Biochemist: What surface of the target does the binder cover?

Structural biologist: It lies across exposed beta strands and reaches the neighbouring helices of a peptidase M41 domain-containing protein from Streptomyces. The binder is a nanobody. All structures and changes in binding here are computed, with no confirmation by measurement.

Biochemist: Here are the sequences, numbered sequentially rather than by an antibody scheme.

Target: MTTELARLRIRDCLAFDDRQYLLFTAVHEAGHAVAGAATGDFWMGETVLTIHPGALTDAYTEVSWGDIRTQLVYLPGGELAQMRWLHEQRLWTAMRGRATRNAALHDHAALRSLGFDWRARHAAAQEADAHLARHWSAVLDVAGRLAAAGRISGDEVCEVMNHHLFAP

Starting nanobody: QVQLQESGGGLVQAGGSLRLSCAASGSISSRSATGWYRQAPGKQRELVAAISSRDRTHYANSVKGRFTISRDNAANTVYLQMNSLKPEDTAVYYCNVNSRGEYGPLEQYWGQGTQVTVSS

Here is the predicted structure of the unmutated complex.
Amino acid sequence: MTTELARLRIRDCLAFDDRQYLLFTAVHEAGHAVAGAATGDFWMGETVLTIHPGALTDAYTEVSWGDIRTQLVYLPGGELAQMRWLHEQRLWTAMRGRATRNAALHDHAALRSLGFDWRARHAAAQEADAHLARHWSAVLDVAGRLAAAGRISGDEVCEVMNHHLFAP
Amino acid sequence: QVQLQESGGGLVQAGGSLRLSCAASGSISSRSATGWYRQAPGKQRELVAAISSRDRTHYANSVKGRFTISRDNAANTVYLQMNSLKPEDTAVYYCNVNSRGEYGPLEQYWGQGTQVTVSS
Repeated sequence: MTTELARLRIRDCLAFDDRQYLLFTAVHEAGHAVAGAATGDFWMGETVLTIHPGALTDAYTEVSWGDIRTQLVYLPGGELAQMRWLHEQRLWTAMRGRATRNAALHDHAALRSLGFDWRARHAAAQEADAHLARHWSAVLDVAGRLAAAGRISGDEVCEVMNHHLFAP
Repeated sequence: QVQLQESGGGLVQAGGSLRLSCAASGSISSRSATGWYRQAPGKQRELVAAISSRDRTHYANSVKGRFTISRDNAANTVYLQMNSLKPEDTAVYYCNVNSRGEYGPLEQYWGQGTQVTVSS
């Protein structure tokens, strides 16, 4: 079974229309970007999100950080943001929850490869979730910009986060 | 396998300048960011400057206006021009290359470091 077929099956299990799927994937990348930026030891050049004809999304991100522990906070940010978004949008189902976890398997594999135990990974996931909760309006704003433009820079993410923290 | 070689460090008087180079050997993803980091004795390593594949740049607040990061793609080299150096800039400077693609592994490479010492 090809990786493309597995990804198509995940999308089928999500049962989103094209707009919902775009936002779902944009929220994943926004979650990574905001969780990372909130650590203060992280910089992103840009994230690019491309929709291919026939319905898969491709993304990449250029990142820099100084401490391997920053990756522990960054990596869970995508899936955590998607889970929060599903609940907030009243879109949660058990099938969508499983599909979201399956779509994040490479993030989980990267996280396990860092050599930290489950307690460290759990604590970092709690930190990531706290960053997402605090900056939730910024996550949504970043996701919307990414979905609309197909790309967003790390400077723009930081500007959005600052705006939401300091807005009246 | 990618190897990064820093050079250009040394001893300099406060107010002076140095230019650091990070030369890469091997194939690096065109979707990667290069960063300069520094670590002073007893301190954690910190990001100093970074440059994206599209030449977007970032600087730590402590070095803005004094340091400039640039890239020469033909030489496969990234530079850090450090002007108006202060004793607080004394550290080992490391270059680093990172990228992350969807469904791809993290790619991360570090150089061995070059010492910069700024005397007062």

What does A to E at position 33, in CDR1, do?

Structural biologist: That mutant is predicted to bind worse. The alanine rests against the target's E62, so glutamate would probably put like charges together. No reliable pose emerges to confirm that.

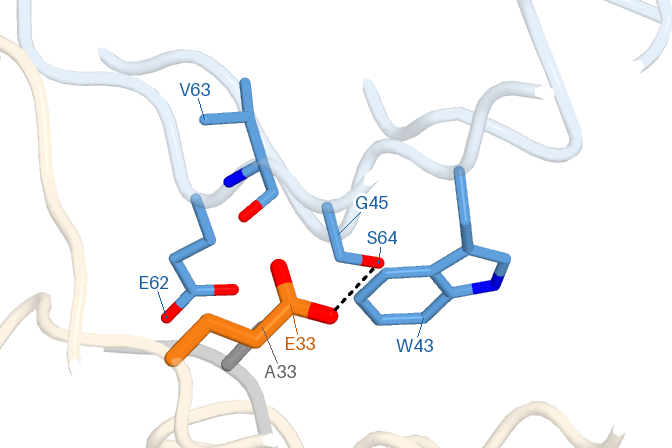
A to E at position 33 near the target's W43, E62 and S64, with the old side chain gray, the new one orange and target residues blue. Only one of the repeated predictions is pictured each time, with dashes for its possible hydrogen bonds; some don't hold up in repeat predictions, and the text doesn't count them.

Biochemist: And A to T at position 50, in CDR2?

Structural biologist: It underperforms in silico. Alanine sits against the target's W43, where a branched side chain may fit poorly, though the mutant's placement is too uncertain to tell. The starting sequence remains our working design.

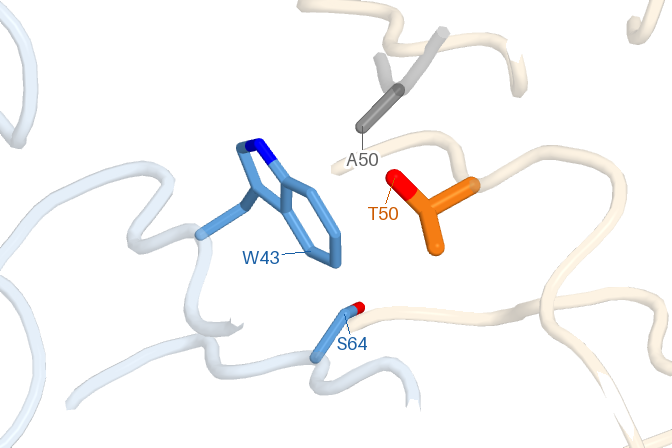
A to T at position 50, with the target's W43 and S64.

Biochemist: What about R to H at position 100, in CDR3?

Structural biologist: This replacement is expected to enhance affinity greatly. Arginine packs against the target's Y74 and forms a salt bridge with its D107. Histidine keeps the backbone hydrogen bond to the target's T61, nestles among H32, Y74 and L75, and hydrogen bonds to Y74 and D107. The binder's Q108 also gains a hydrogen bond to the target's Q71. A compact polar ring seems to suit this pocket better than a long charged chain. This becomes the working design.

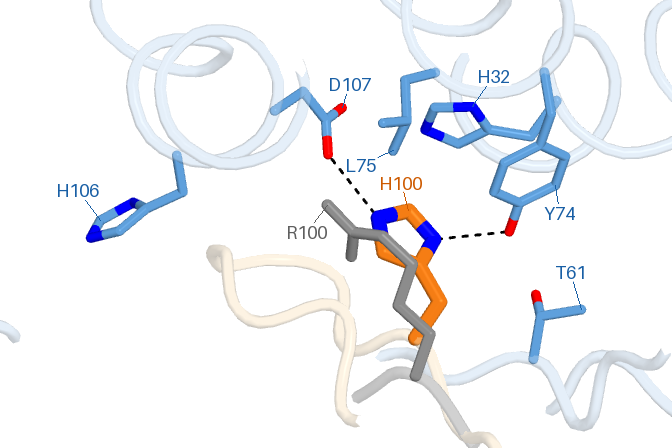
R to H at position 100, with the target's H32, Y74, L75 and D107.

Biochemist: How does A to G at position 50 compare?

Structural biologist: It scores below the working design. Without the methyl group, contact with the target's W43 nearly vanishes, although the binder's A33 now meets that ring. Since threonine also fares worse, alanine may be about the size this spot accommodates, and it stays.

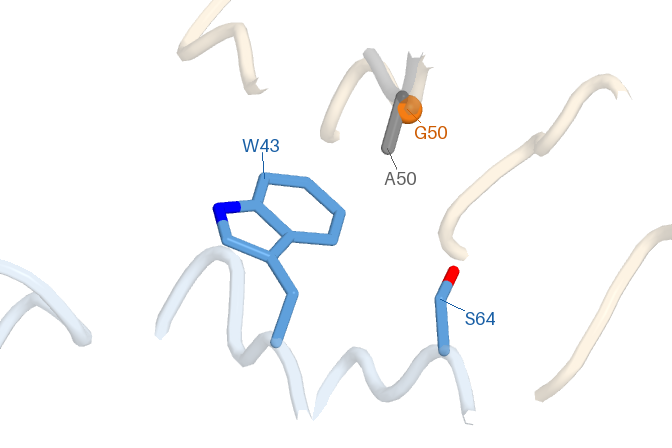
A to G at position 50, with the target's W43 and S64.

Biochemist: And S to D at position 52, in CDR2?

Structural biologist: It is predicted to bind far worse. Serine only grazes the target's W43, G45 and E62. Aspartate presses against W43 and G45 but brings negative charge close to E62, a likely penalty. Despite new packing by CDR3, the binder's E102 also loses its hydrogen bond to the backbone of the target's A59. Serine is retained.

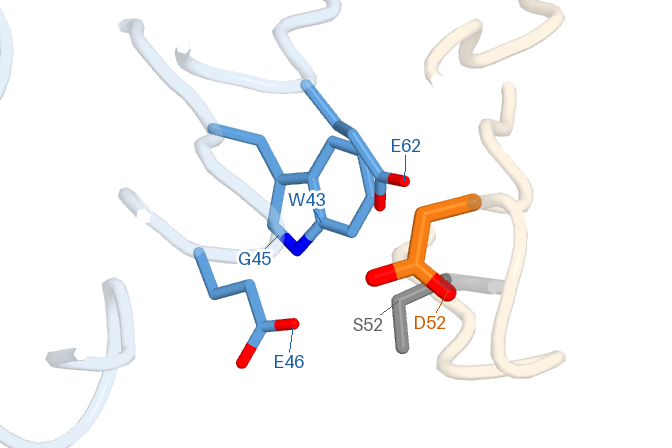
S to D at position 52, with the target's W43, G45 and E62.

Biochemist: What happens with G to D at position 101 plus Y to W at position 103?

Structural biologist: The mutant outperforms by a wide margin in silico. Position 101 hardly contacts the target either way. At 103, tyrosine leans on the target's R7, with a backbone hydrogen bond to its H106. Tryptophan keeps both, adds packing with the target's T2, I10 and A103, and hydrogen bonds through its backbone to T2 and through its ring to the backbone of T57. The binder's L106 also reaches the target's A110. The larger ring plausibly fills this site better, but neither replacement is tested alone, so credit cannot be divided. Both enter the working design.

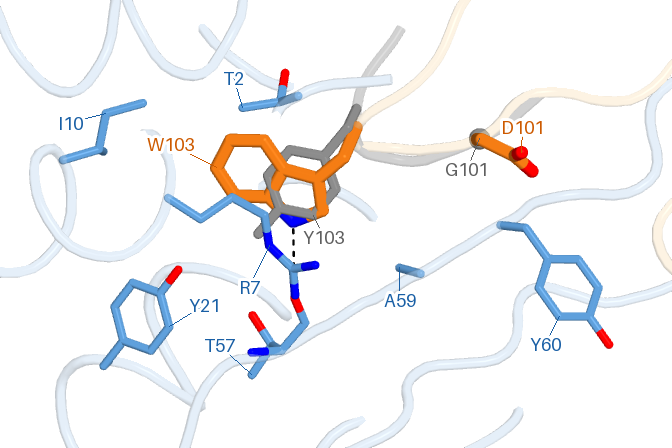
Y to W at position 103 and G to D at position 101, with the target's T2, R7, I10, T57 and A59.

Biochemist: What about S to F at position 52?

Structural biologist: The model predicts that it binds better. Where serine makes only glancing contact, phenylalanine lies across the target's W43, M44, G45, E62 and S64. Glycine has no side chain, which probably leaves room for a flat ring on the strand. The binder's Y37 gains a hydrogen bond to the target's S64, and its L47 shifts from S64 to W43, while its A50 and R56 lose some packing. Phenylalanine joins the working design.

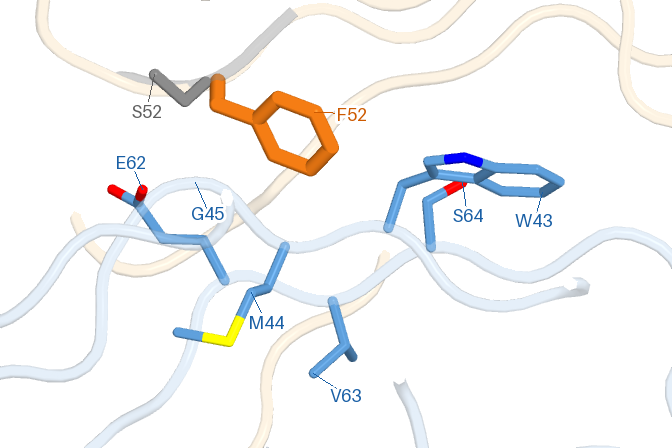
S to F at position 52, with the target's W43, M44, G45, E62 and S64.

Biochemist: And S to N at position 53?

Structural biologist: Predicted affinity is essentially unchanged. Serine hydrogen bonds to the target's E62. Asparagine does too, adding a backbone hydrogen bond and some packing there without evident benefit. Either small polar residue seems adequate, and serine stays.

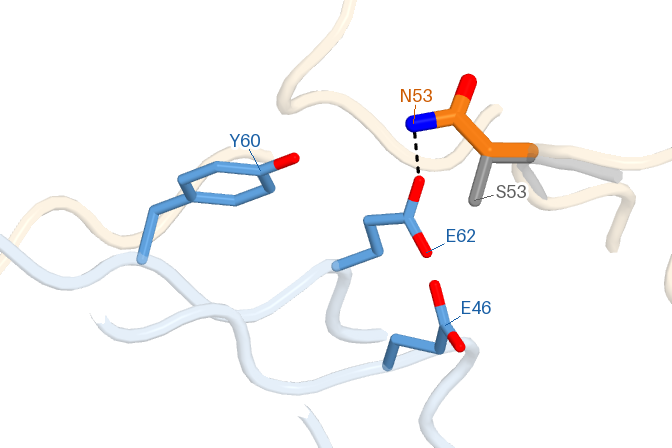
S to N at position 53, with the target's E46, Y60 and E62.

Biochemist: Take F to I at position 52 together with L to Y at position 106.

Structural biologist: That pair scores far below the working design. Isoleucine holds the target's W43 and M44 but gives up G45, E62 and S64, and the binder's R54 loses its salt bridge to the target's E46. Tyrosine keeps leucine's contacts with the target's W65, L75 and A110 and adds a hydrogen bond to Q71. Poorer strand coverage could explain the drop, but tyrosine may contribute. Neither is kept.

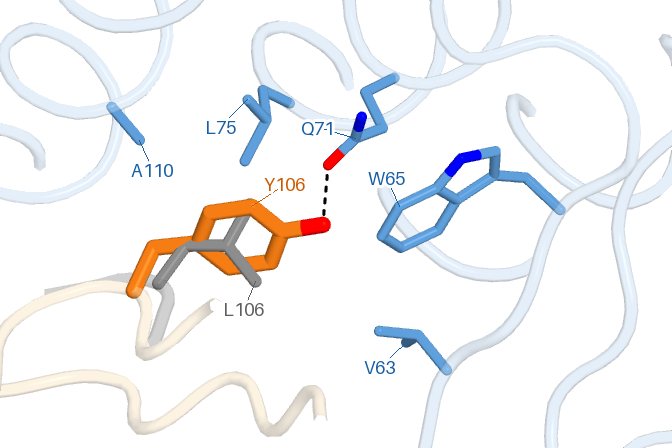
L to Y at position 106, with the target's W65, Q71, L75 and A110.

Biochemist: How about A to H at position 50 with R to Y at position 54?

Structural biologist: Together they are expected to reduce affinity sharply. Histidine packs against the target's W43 and hydrogen bonds to S64, which alanine only brushes. Tyrosine, however, gives up arginine's salt bridge to the target's E46. The binder's R56 trades E46 for the target's D155, and its R31 loses a salt bridge to the target's D58. Those lost charge pairs may outweigh the gains, though the replacements cannot be separated. The working design stands.

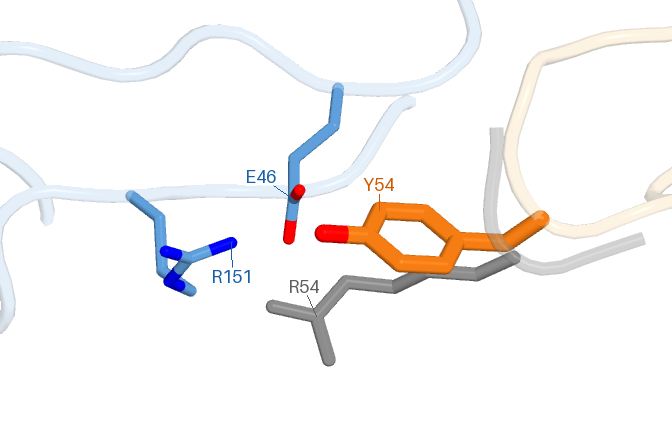
R to Y at position 54, with the target's E46 and R151.

Biochemist: And R to P at position 31 with R to N at position 54?

Structural biologist: This mutant underperforms heavily in silico. Proline keeps contact with the target's Y60 and adds E62, but cannot form arginine's salt bridge to D58. Asparagine finds no lasting partner, and the binder's R56 again leaves the target's E46 for D155. Removing positive charge opposite these acidic strands is a likely cause, although proline could also strain CDR1. Both arginines stay.

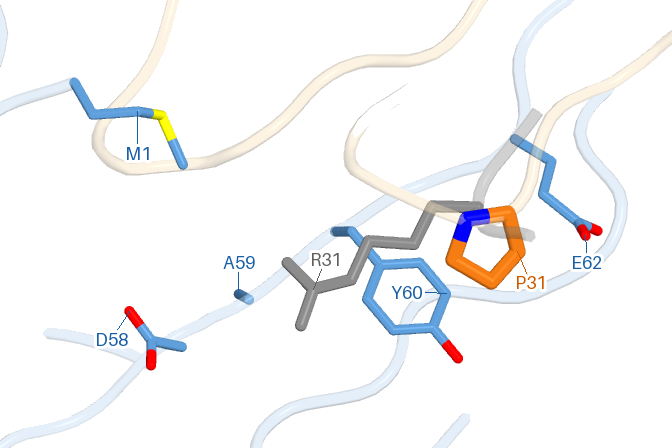
R to P at position 31, with the target's D58, Y60 and E62.

Biochemist: What of S to K at position 53 and W to D at position 103?

Structural biologist: Much worse binding is predicted. Lysine replaces serine's side-chain hydrogen bond to the target's E62 with one to Y60, still touching E62. Aspartate forms a salt bridge with the target's R7, but sits near its negative D58 and loses tryptophan's packing and hydrogen bonds elsewhere. The binder's R56 also lets go of the target's E46. I suspect the missing ring, without being able to clear lysine. Neither is carried forward.

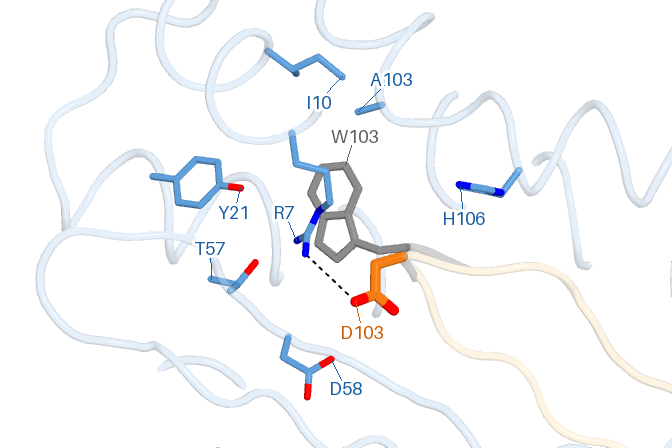
W to D at position 103, with the target's R7, I10, T57 and D58.

Biochemist: And A to R at position 33 with G to P at position 104?

Structural biologist: The result scores far below the working design. Rather than pairing with the target's E62, which alanine touches, arginine reaches S64 and the backbone of V63. Proline loses glycine's faint contact with the target's M1 and H106. The binder's Y37, N98 and W103 lose hydrogen bonds to the target's S64, V63 and T2, respectively. Crowding at 33 or a stiffened CDR3 could be responsible. We keep neither.

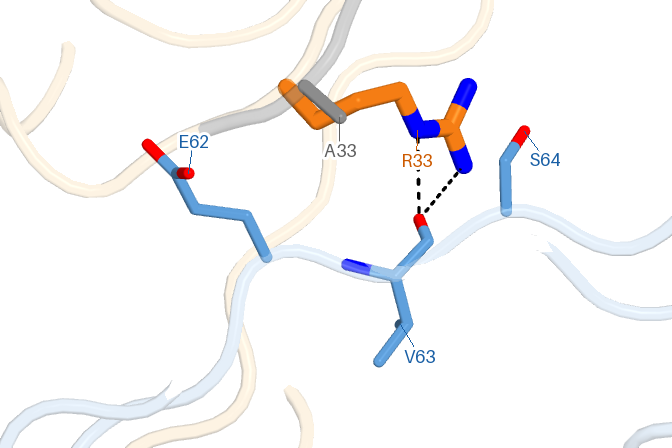
A to R at position 33, with the target's E62, V63 and S64.

Biochemist: What does F to M at position 52 do?

Structural biologist: It is expected to reduce affinity. Methionine covers the target's W43, M44 and G45 but misses E62 and S64. The binder's Y37 loses its hydrogen bond to the target's S64, and its R31 the salt bridge to the target's D58. A flexible hydrophobic chain apparently cannot substitute for the broad ring, so phenylalanine stays.

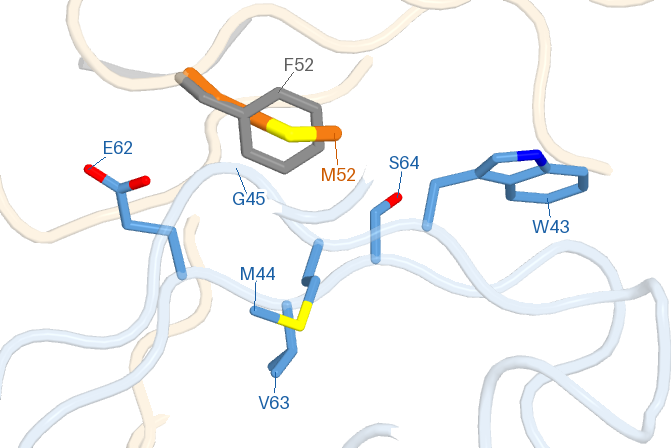
F to M at position 52, with the target's W43, M44, G45, E62 and S64.

Biochemist: And F to S at position 52 with H to Y at position 58?

Structural biologist: It is predicted to bind worse than the working design. Tyrosine rests on the target's W43 much as histidine does. Serine again scarcely reaches the strands, and the neighbouring contacts revert. That mirrors the earlier comparison at 52 alone, suggesting the lost ring is responsible and tyrosine does not compensate.

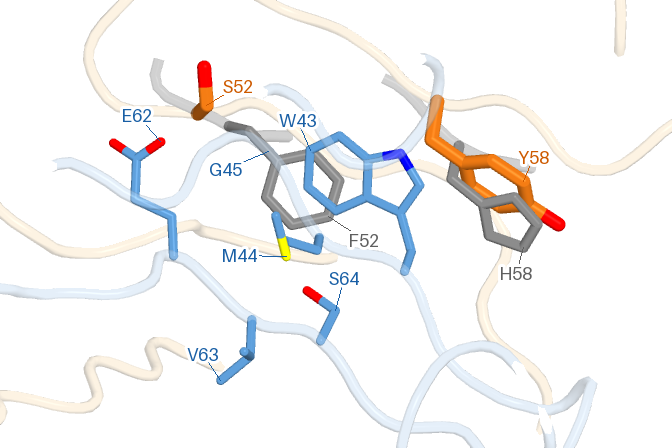
F to S at position 52 and H to Y at position 58, with the target's W43, G45, E62 and S64.

Biochemist: Which design is best overall?

Structural biologist: The one with S to F at position 52, R to H at position 100, G to D at position 101 and Y to W at position 103. It is predicted to bind far better than the start, with a confidently modelled interface.

Final nanobody: QVQLQESGGGLVQAGGSLRLSCAASGSISSRSATGWYRQAPGKQRELVAAIFSRDRTHYANSVKGRFTISRDNAANTVYLQMNSLKPEDTAVYYCNVNSHDEWGPLEQYWGQGTQVTVSS

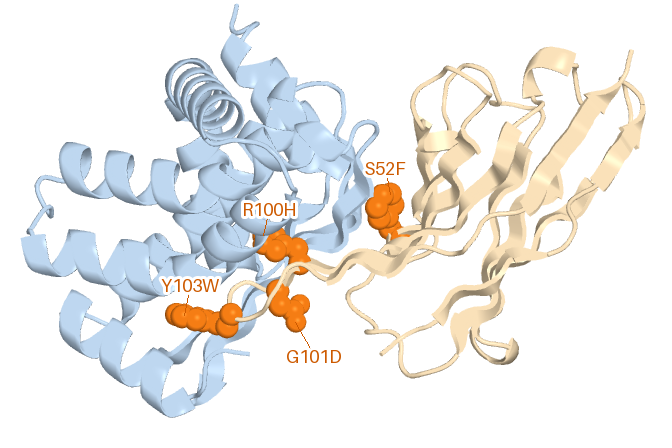
The final complex, with the target pale blue, the binder pale orange and side chains that differ from the start as orange spheres.

Biochemist: So what does this target want from a binder?

Structural biologist: The predictions favor well-fitted rings: phenylalanine at 52 across the target's strands, histidine at 100 between its H32, Y74 and D107, and probably tryptophan at 103 beside its R7 and I10, tested alongside aspartate at 101. They favor alanine at 33 and 50, and a small polar residue at 53. Arginines at 31, 54 and 56 appear worth keeping opposite the target's D58 and E46, though that evidence comes from paired replacements. They argue against acidic side chains near the target's E62, against smaller or more flexible residues at 52, and, less certainly, against trading the ring at 103 for a salt bridge.